Scientist: The binder covers a largely helical surface of phasin from Sulfitobacter, where methionines and aromatic rings lie among polar side chains.

The target is: MSTTEKPTDLAPSMVKLMKSMQGNGLHAPSISGADWMEAMIEMGNEMLNFTADRIKEDVDTQQKLLKAKEITDVQKIQTAFFQKAMDDYAAEYARLLDIGKSLMDKPQAHTVPV

The starting minibinder is: MIKKLIRIIDEATIEFFKELAKNPEKAEESAKKLRKIVEEAAKDDDVSDEFLRMVEEFLDSIEEIVR

Here is the predicted structure of the unmutated complex.
């Protein structure tokens, strides 16, 4: 199996994965409720950490803007903030996707489709 | 102000991820909501054309994610 994926191909995979976690697989008793709950807790914890990191970046950027003297300094600070934010958004998407994939890759799948 | 726009973009994007995780069926609707919030906030701030272009590219990327 090819493990190489393009960044745009990962985005549709996240939507499909989230639907699978909400959908028929999670409503059917064939998937452990404990495994599902653990994944939801892990995603919740990850999003809390991400939010805290973004708030720190917001505060740091606001402090830099207060010190800015010229419009070009403001523009550089805004550009750097947004570039960092985009990197952080992509990393968070990848981390959430990994959590969901770990749930779907549990080795209990070798039995009859139960 | 500029401080407000930066905060608005970040909060709206975090909310988009929360909505995506909760209701992936409405992912396209959530992306349109994000664009509307950010574009409205950008009208109230003094922002460079270069920054607005970056914001537009970001919003386009989000909409590509949900396609």
């Amino acid at each position: 199996m090819s493990t190489t994926e393009k960044p745009t191909d990962l985005a549709p995979s996240m939507v499909k994965l989230m639907k699978s976690m909400q959908g028929n697989g999670l409503h059917a008793p064939s998937i452990s409720g404990a495994d599902w709950m653990e994944a939801m807790i892990e995603m919740g914890n990850e999003m809390l950490n991400f939010t805290a990191d973004r708030i720190k970046e917001d505060v740091d950027t606001q402090q830099k803007l207060l010190k800015a003297k010229e419009i070009t300094d403001v523009q550089k600070i805004q550009t750097a903030f947004f570039q960092k934010a985009m990197d952080d958004y992509a990393a968070e998407y990848a981390r959430l996707l990994d959590i969901g994939k770990s749930l779907m890759d549990k080795p209990q799948a070798h039995t009859v489709p139960v | 102000m500029i401080k407000k726009l930066i905060r608005i973009i970040d909060e709206a994007t975090i909310e988009f991820f929360k909505e995506l995780a909760k209701n992936p069926e409405k992912a396209e609707e959530s992306a349109k909501k994000l664009r509307k919030i950010v574009e409205e906030a950008a009208k109230d701030d003094d922002v460079s054309d270069e920054f607005l272009r970056m914001v537009e590219e970001f919003l386009d990327s989000i909409e590509e994610i949900v396609r």

How do they meet?

Colleague: Every structure and binding effect here is computed, and none is measured. Binder helix 1 runs past target Q62, R54 and M47, while helix 3 covers target F82, M86 and Y89. Residues belong to the binder unless assigned to the target.

Scientist: What does the first step, F17P+K18E+E25P, do?

Colleague: The predicted effect is negative, so the starting design stays. In helix 1, F17 grazes target M47, Y89 and Y93, and K18 rests on target M47; loop residue E25 brushes target K19. The variant cannot be placed reliably, but proline at 17 may disrupt the helix.

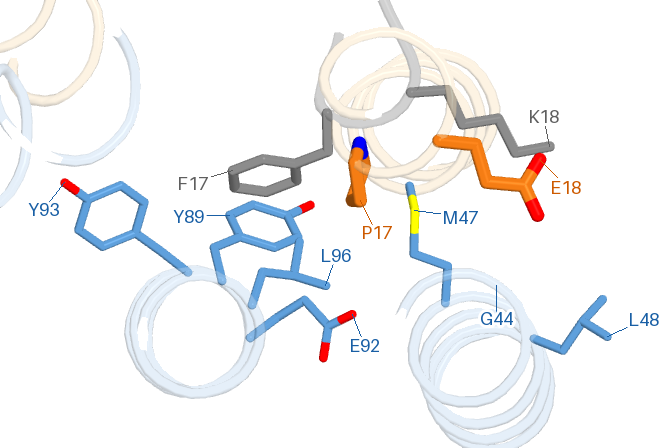
F17P+K18E overlaid on the earlier pose near target M47, Y89 and Y93, with old side chains gray, new ones orange and target residues blue. Throughout, dashed lines are the polar contacts of just the one model drawn; the discussion ignores those that don't recur across predictions.

Scientist: And I9Y+I14W, both in helix 1?

Colleague: The pair comes out behind in the prediction. I9 only skims target Y89, whereas I14 fits against target F50 and T51. The new contacts are uncertain, though the larger rings might crowd the interface.

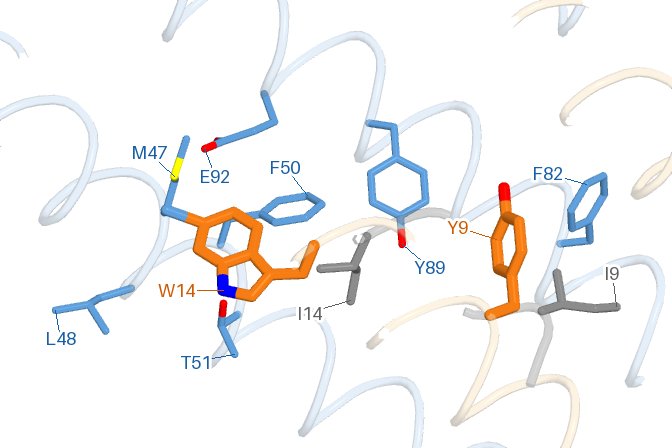
I9Y+I14W with target F50, T51, F82 and Y89.

Scientist: What about K3F+I6Y+A21F?

Colleague: That is expected to enhance affinity, and it becomes the best design so far. All three sit in helix 1. F3 keeps the contact with target Q62 and adds target L65. Y6 extends from target F81 to target T61 and L65. Where alanine hardly reaches target M18, F21 lies against target M18 and M43. The rings probably bury more nonpolar surface, although their separate shares are unknown.

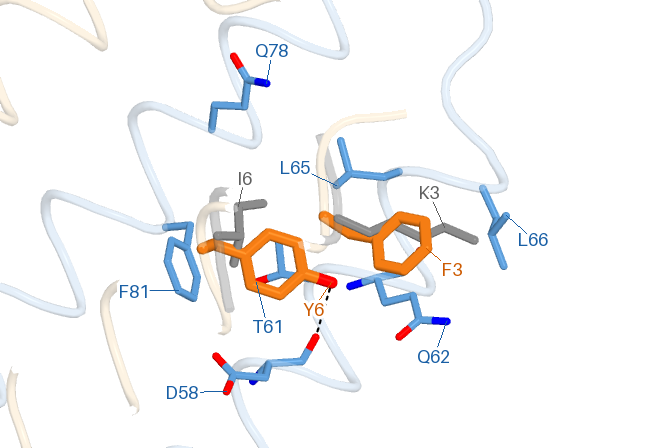
K3F+I6Y with target T61, Q62, L65 and F81.

Scientist: From there, how does F3L+Y6F+V66E fare?

Colleague: It is predicted to be damaging and is dropped. The substitutions remove the ring beside target Q62 and L65, strip the hydroxyl from Y6, and put a charge where helix 3 brushes target V15. Without a dependable arrangement, the cause stays open.

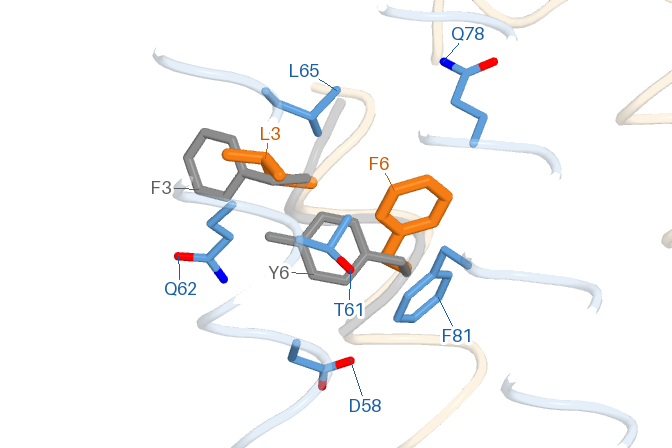
F3L+Y6F with target Q62, L65, Q78 and F81.

Scientist: What happens with T13G+V55I?

Colleague: The predicted effect is strongly positive, and both substitutions carry forward. In helix 1, T13 presses on target Y89, which glycine scarcely touches. In helix 3, isoleucine keeps valine's contact with target F82. Elsewhere, Y6 gains a hydrogen bond to target Q78, F17 reaches target E92, F3 trades target Q62 for L66, and I14 loses a contact with target R54. Less bulk at 13 and more at 55 may let the helices settle better, but neither is tested alone.

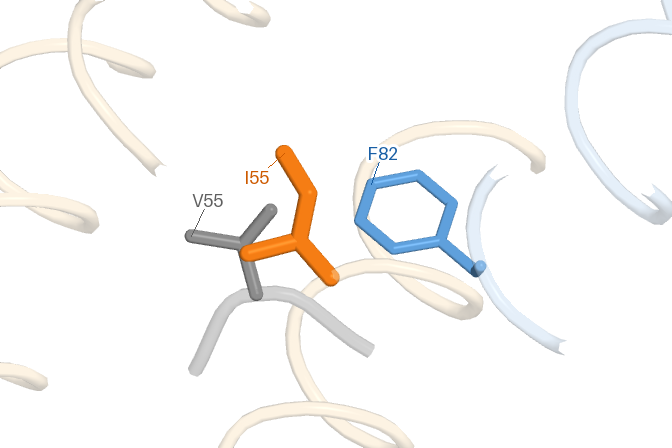
V55I beside target F82.

Scientist: And F21R+M54F+F58Y?

Colleague: This step falls far behind in the prediction, with no trustworthy placement. Beforehand, F21 contacts target M43, while M54 and F58 in helix 3 both lean on target F82. A charge beside methionine, or extra bulk and polarity around that ring, could spoil the fit.

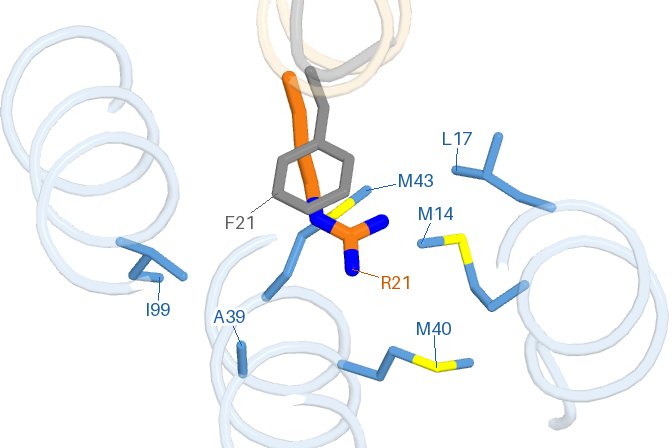
F21R overlaid on the earlier pose near target M14, M40 and M43.

Scientist: What does E57M+I65L do in helix 3?

Colleague: It is predicted to be advantageous and joins the best design so far. E57 rests on target M86, which methionine merely grazes, and leucine meets target A90 and Y93 just as isoleucine does. The contacts do not explain the gain.

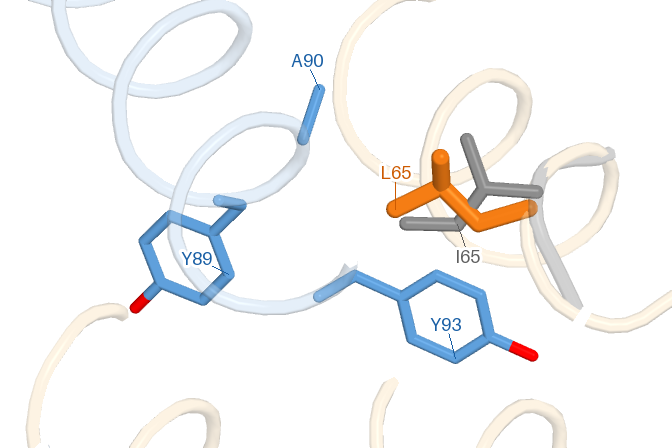
I65L near target Y89, A90 and Y93, with the old binder overlaid on the new pose.

Scientist: How about D10S+I55L?

Colleague: That is expected to reduce affinity greatly. In helix 1, D10 forms a salt bridge with target R54 and a hydrogen bond with target Y89, despite the like charge of target D58 nearby. The variant's geometry is unresolved, but serine cannot supply that bridge, and leucine may fit target F82 differently.

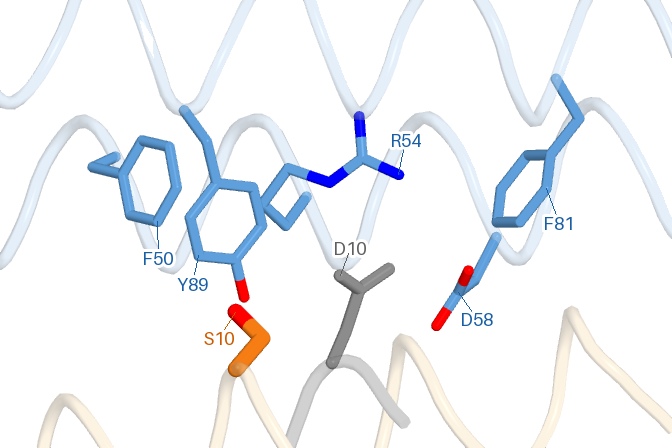
D10S with target R54, D58 and Y89.

Scientist: And F3Y+D10G?

Colleague: The predicted effect is strongly negative. F3, now against target Q62, L65 and L66, acquires a hydroxyl that may not suit those leucines, while glycine removes the carboxylate facing target R54 and Y89. Either could matter, as no clear binding mode emerges.

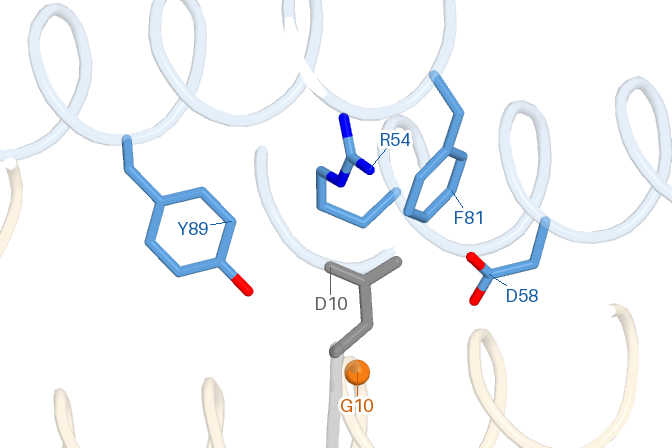
D10G overlaid on the earlier pose near target R54, D58 and Y89.

Scientist: What follows from I14E+F51L+L65W?

Colleague: It is predicted to be very damaging. E14 hydrogen bonds to target T51 but loses isoleucine's contact with target F50. In helix 3, L51 retains target Q78 and F82, and W65 adds target Y89 and a backbone hydrogen bond with target Y93. Meanwhile, F3, K18 and V66 lose target L66, M47 and Y93, respectively. The new bonds apparently fail to repay the lost packing.

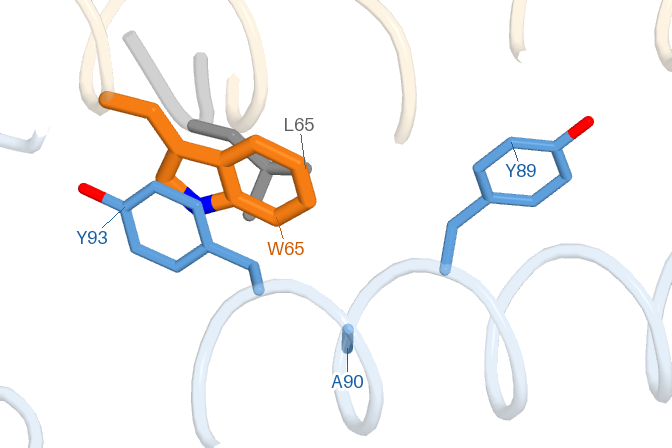
L65W with target Y89, A90 and Y93.

Scientist: And L20I+E25D?

Colleague: The pair is predicted to be tolerated, with essentially no change, and is not adopted. Either isomer at 20 in helix 1 meets target Y93, and the loop's acidic residue swaps a faint touch on target Q22 for one on target V15. Similar chemistry plausibly preserves the fit.

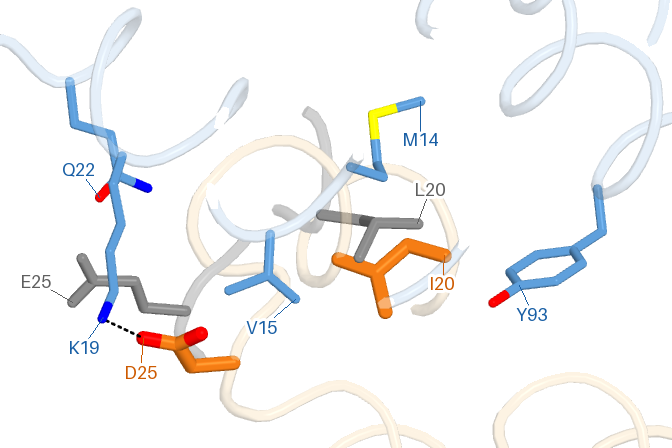
L20I+E25D with target V15, Q22 and Y93.

Scientist: What about D10G+L20P?

Colleague: It comes out far behind in the prediction, and its position on the target is uncertain. Glycine cannot bridge to target R54, while proline replaces the leucine on target Y93 and may bend helix 1.

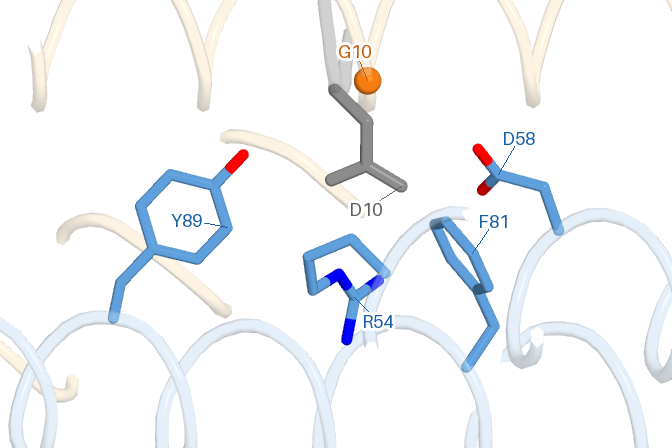
D10G superimposed on the earlier pose beside target R54, F81 and Y89.

Scientist: How does K18V+M54N do?

Colleague: A large reduction in affinity is expected. Valine hardly reaches target M47, where lysine rests. M54 spans target Q78, T79 and F82, but asparagine keeps only the ring. The hydrogen bond from Y6 to target Q78 becomes simple contact, I14 leaves target F50, and V66 leaves target Y93. Long side chains seem to cover these patches better.

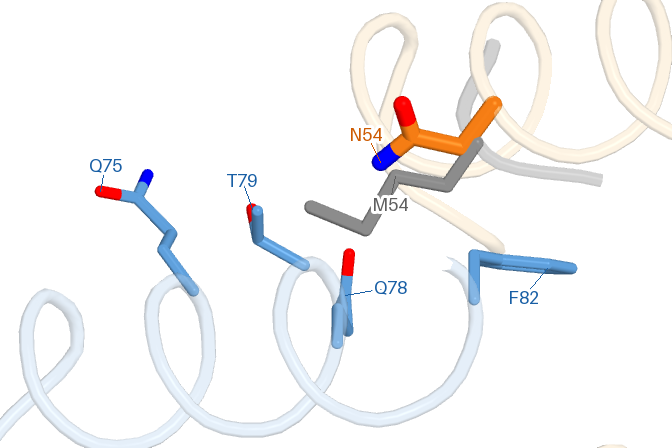
M54N with target Q78, T79 and F82.

Scientist: And F3K+D10Q+F21A?

Colleague: This step is predicted to be severely damaging. It removes the ring on target L65 and L66, the charge paired with target R54, and the ring now on target M40 and M43. The new contacts cannot be assigned, but helix 1 probably loses support along its length.

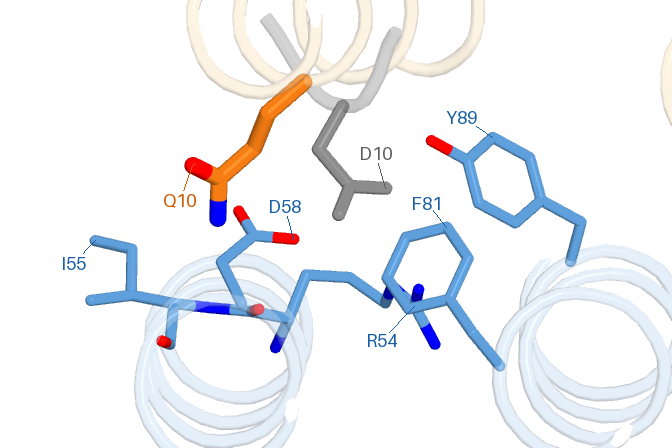
D10Q overlaid on the earlier pose near target R54, D58 and Y89.

Scientist: What does F51Y+I62K do?

Colleague: Its predicted effect is strongly negative. Both helix 3 positions keep their partners, target Q78 and F82 for 51 and target Y89 for 62. However, Y6 moves its hydrogen bond from target Q78 to the backbone of target Q62, and I14 and L20 lose target F50 and Y93, respectively. D10 adds contact with target F81 and a backbone hydrogen bond with target Y89. Polar groups beside the target's rings may shift the binder unfavorably.

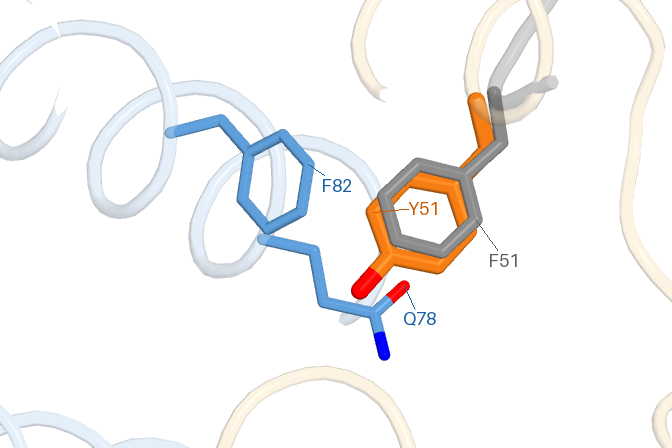
F51Y near target Q78 and F82, with the old binder overlaid on the new pose.

Scientist: How about Y6W+A27M?

Colleague: That is expected to reduce affinity sharply. Y6 nestles against target T61, L65 and F81 while hydrogen bonding to target Q78; A27 in helix 2 has no lasting target contact. An oversized tryptophan is the likelier cause, though there is no reliable structure to confirm it.

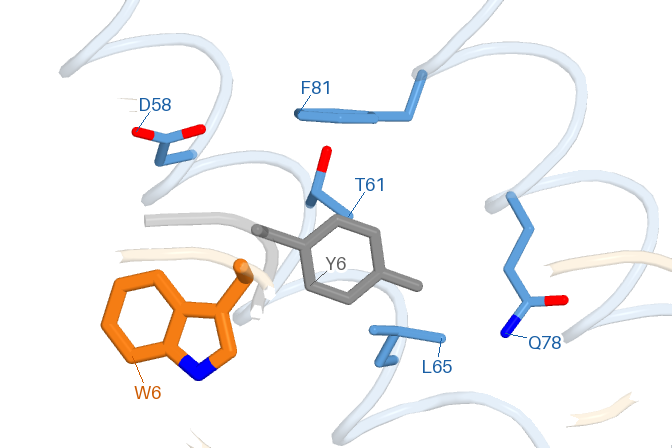
Y6W overlaid on the earlier pose near target T61, L65, Q78 and F81.

Scientist: And Y6A+L20V+F21K?

Colleague: It lands far behind the best design so far in the prediction. Alanine removes tyrosine's ring and hydroxyl, valine shortens the side chain on target Y93, and lysine brings charge to the position facing target M40 and M43. With the placement in doubt, lost packing is only an inference.

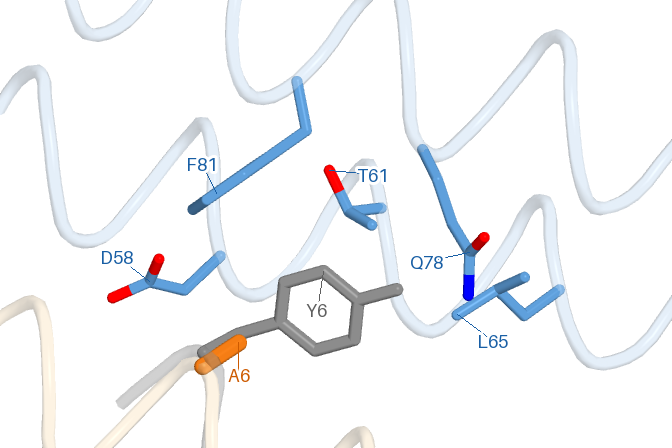
Y6A overlaid on the earlier pose near target T61, L65, Q78 and F81.

Scientist: Which design is best overall?

Colleague: The one carrying K3F+I6Y+T13G+A21F+V55I+E57M+I65L. It comes out far ahead of the start in the prediction, with a confidently modelled interface.

Its sequence is: MIFKLYRIIDEAGIEFFKELFKNPEKAEESAKKLRKIVEEAAKDDDVSDEFLRMIEMFLDSIEELVR

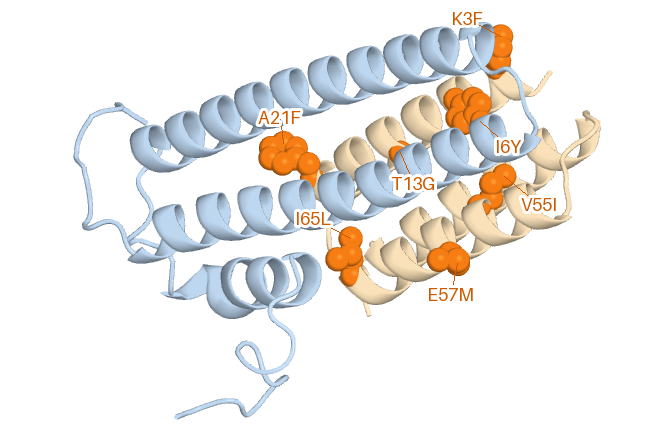
The final complex, with the target pale blue, the binder pale orange and side chains that differ from the start as orange spheres.

Scientist: So what does this target want from a binder?

Colleague: The predictions favor broad nonpolar coverage around well-placed polar groups. On helix 1, that means F3 on the target's leucines, Y6 bonding to target Q78, D10 paired with target R54 and Y89, I14 and F17 on target F50, and the long K18 and aromatic F21 on target methionines. On helix 3, they favor hydrophobic F51, M54, I55 and F58 around target F82, with aliphatic I62, L65 and V66 along target Y89 and Y93. Glycine at 13 is favored together with I55.

They disfavor combinations that remove the charge at 10, put proline in helix 1, replace the rings at 3, 6 or 21, or make the hydrophobic contacts polar or much bulkier. Because every step combines substitutions, each single-position preference remains an inference.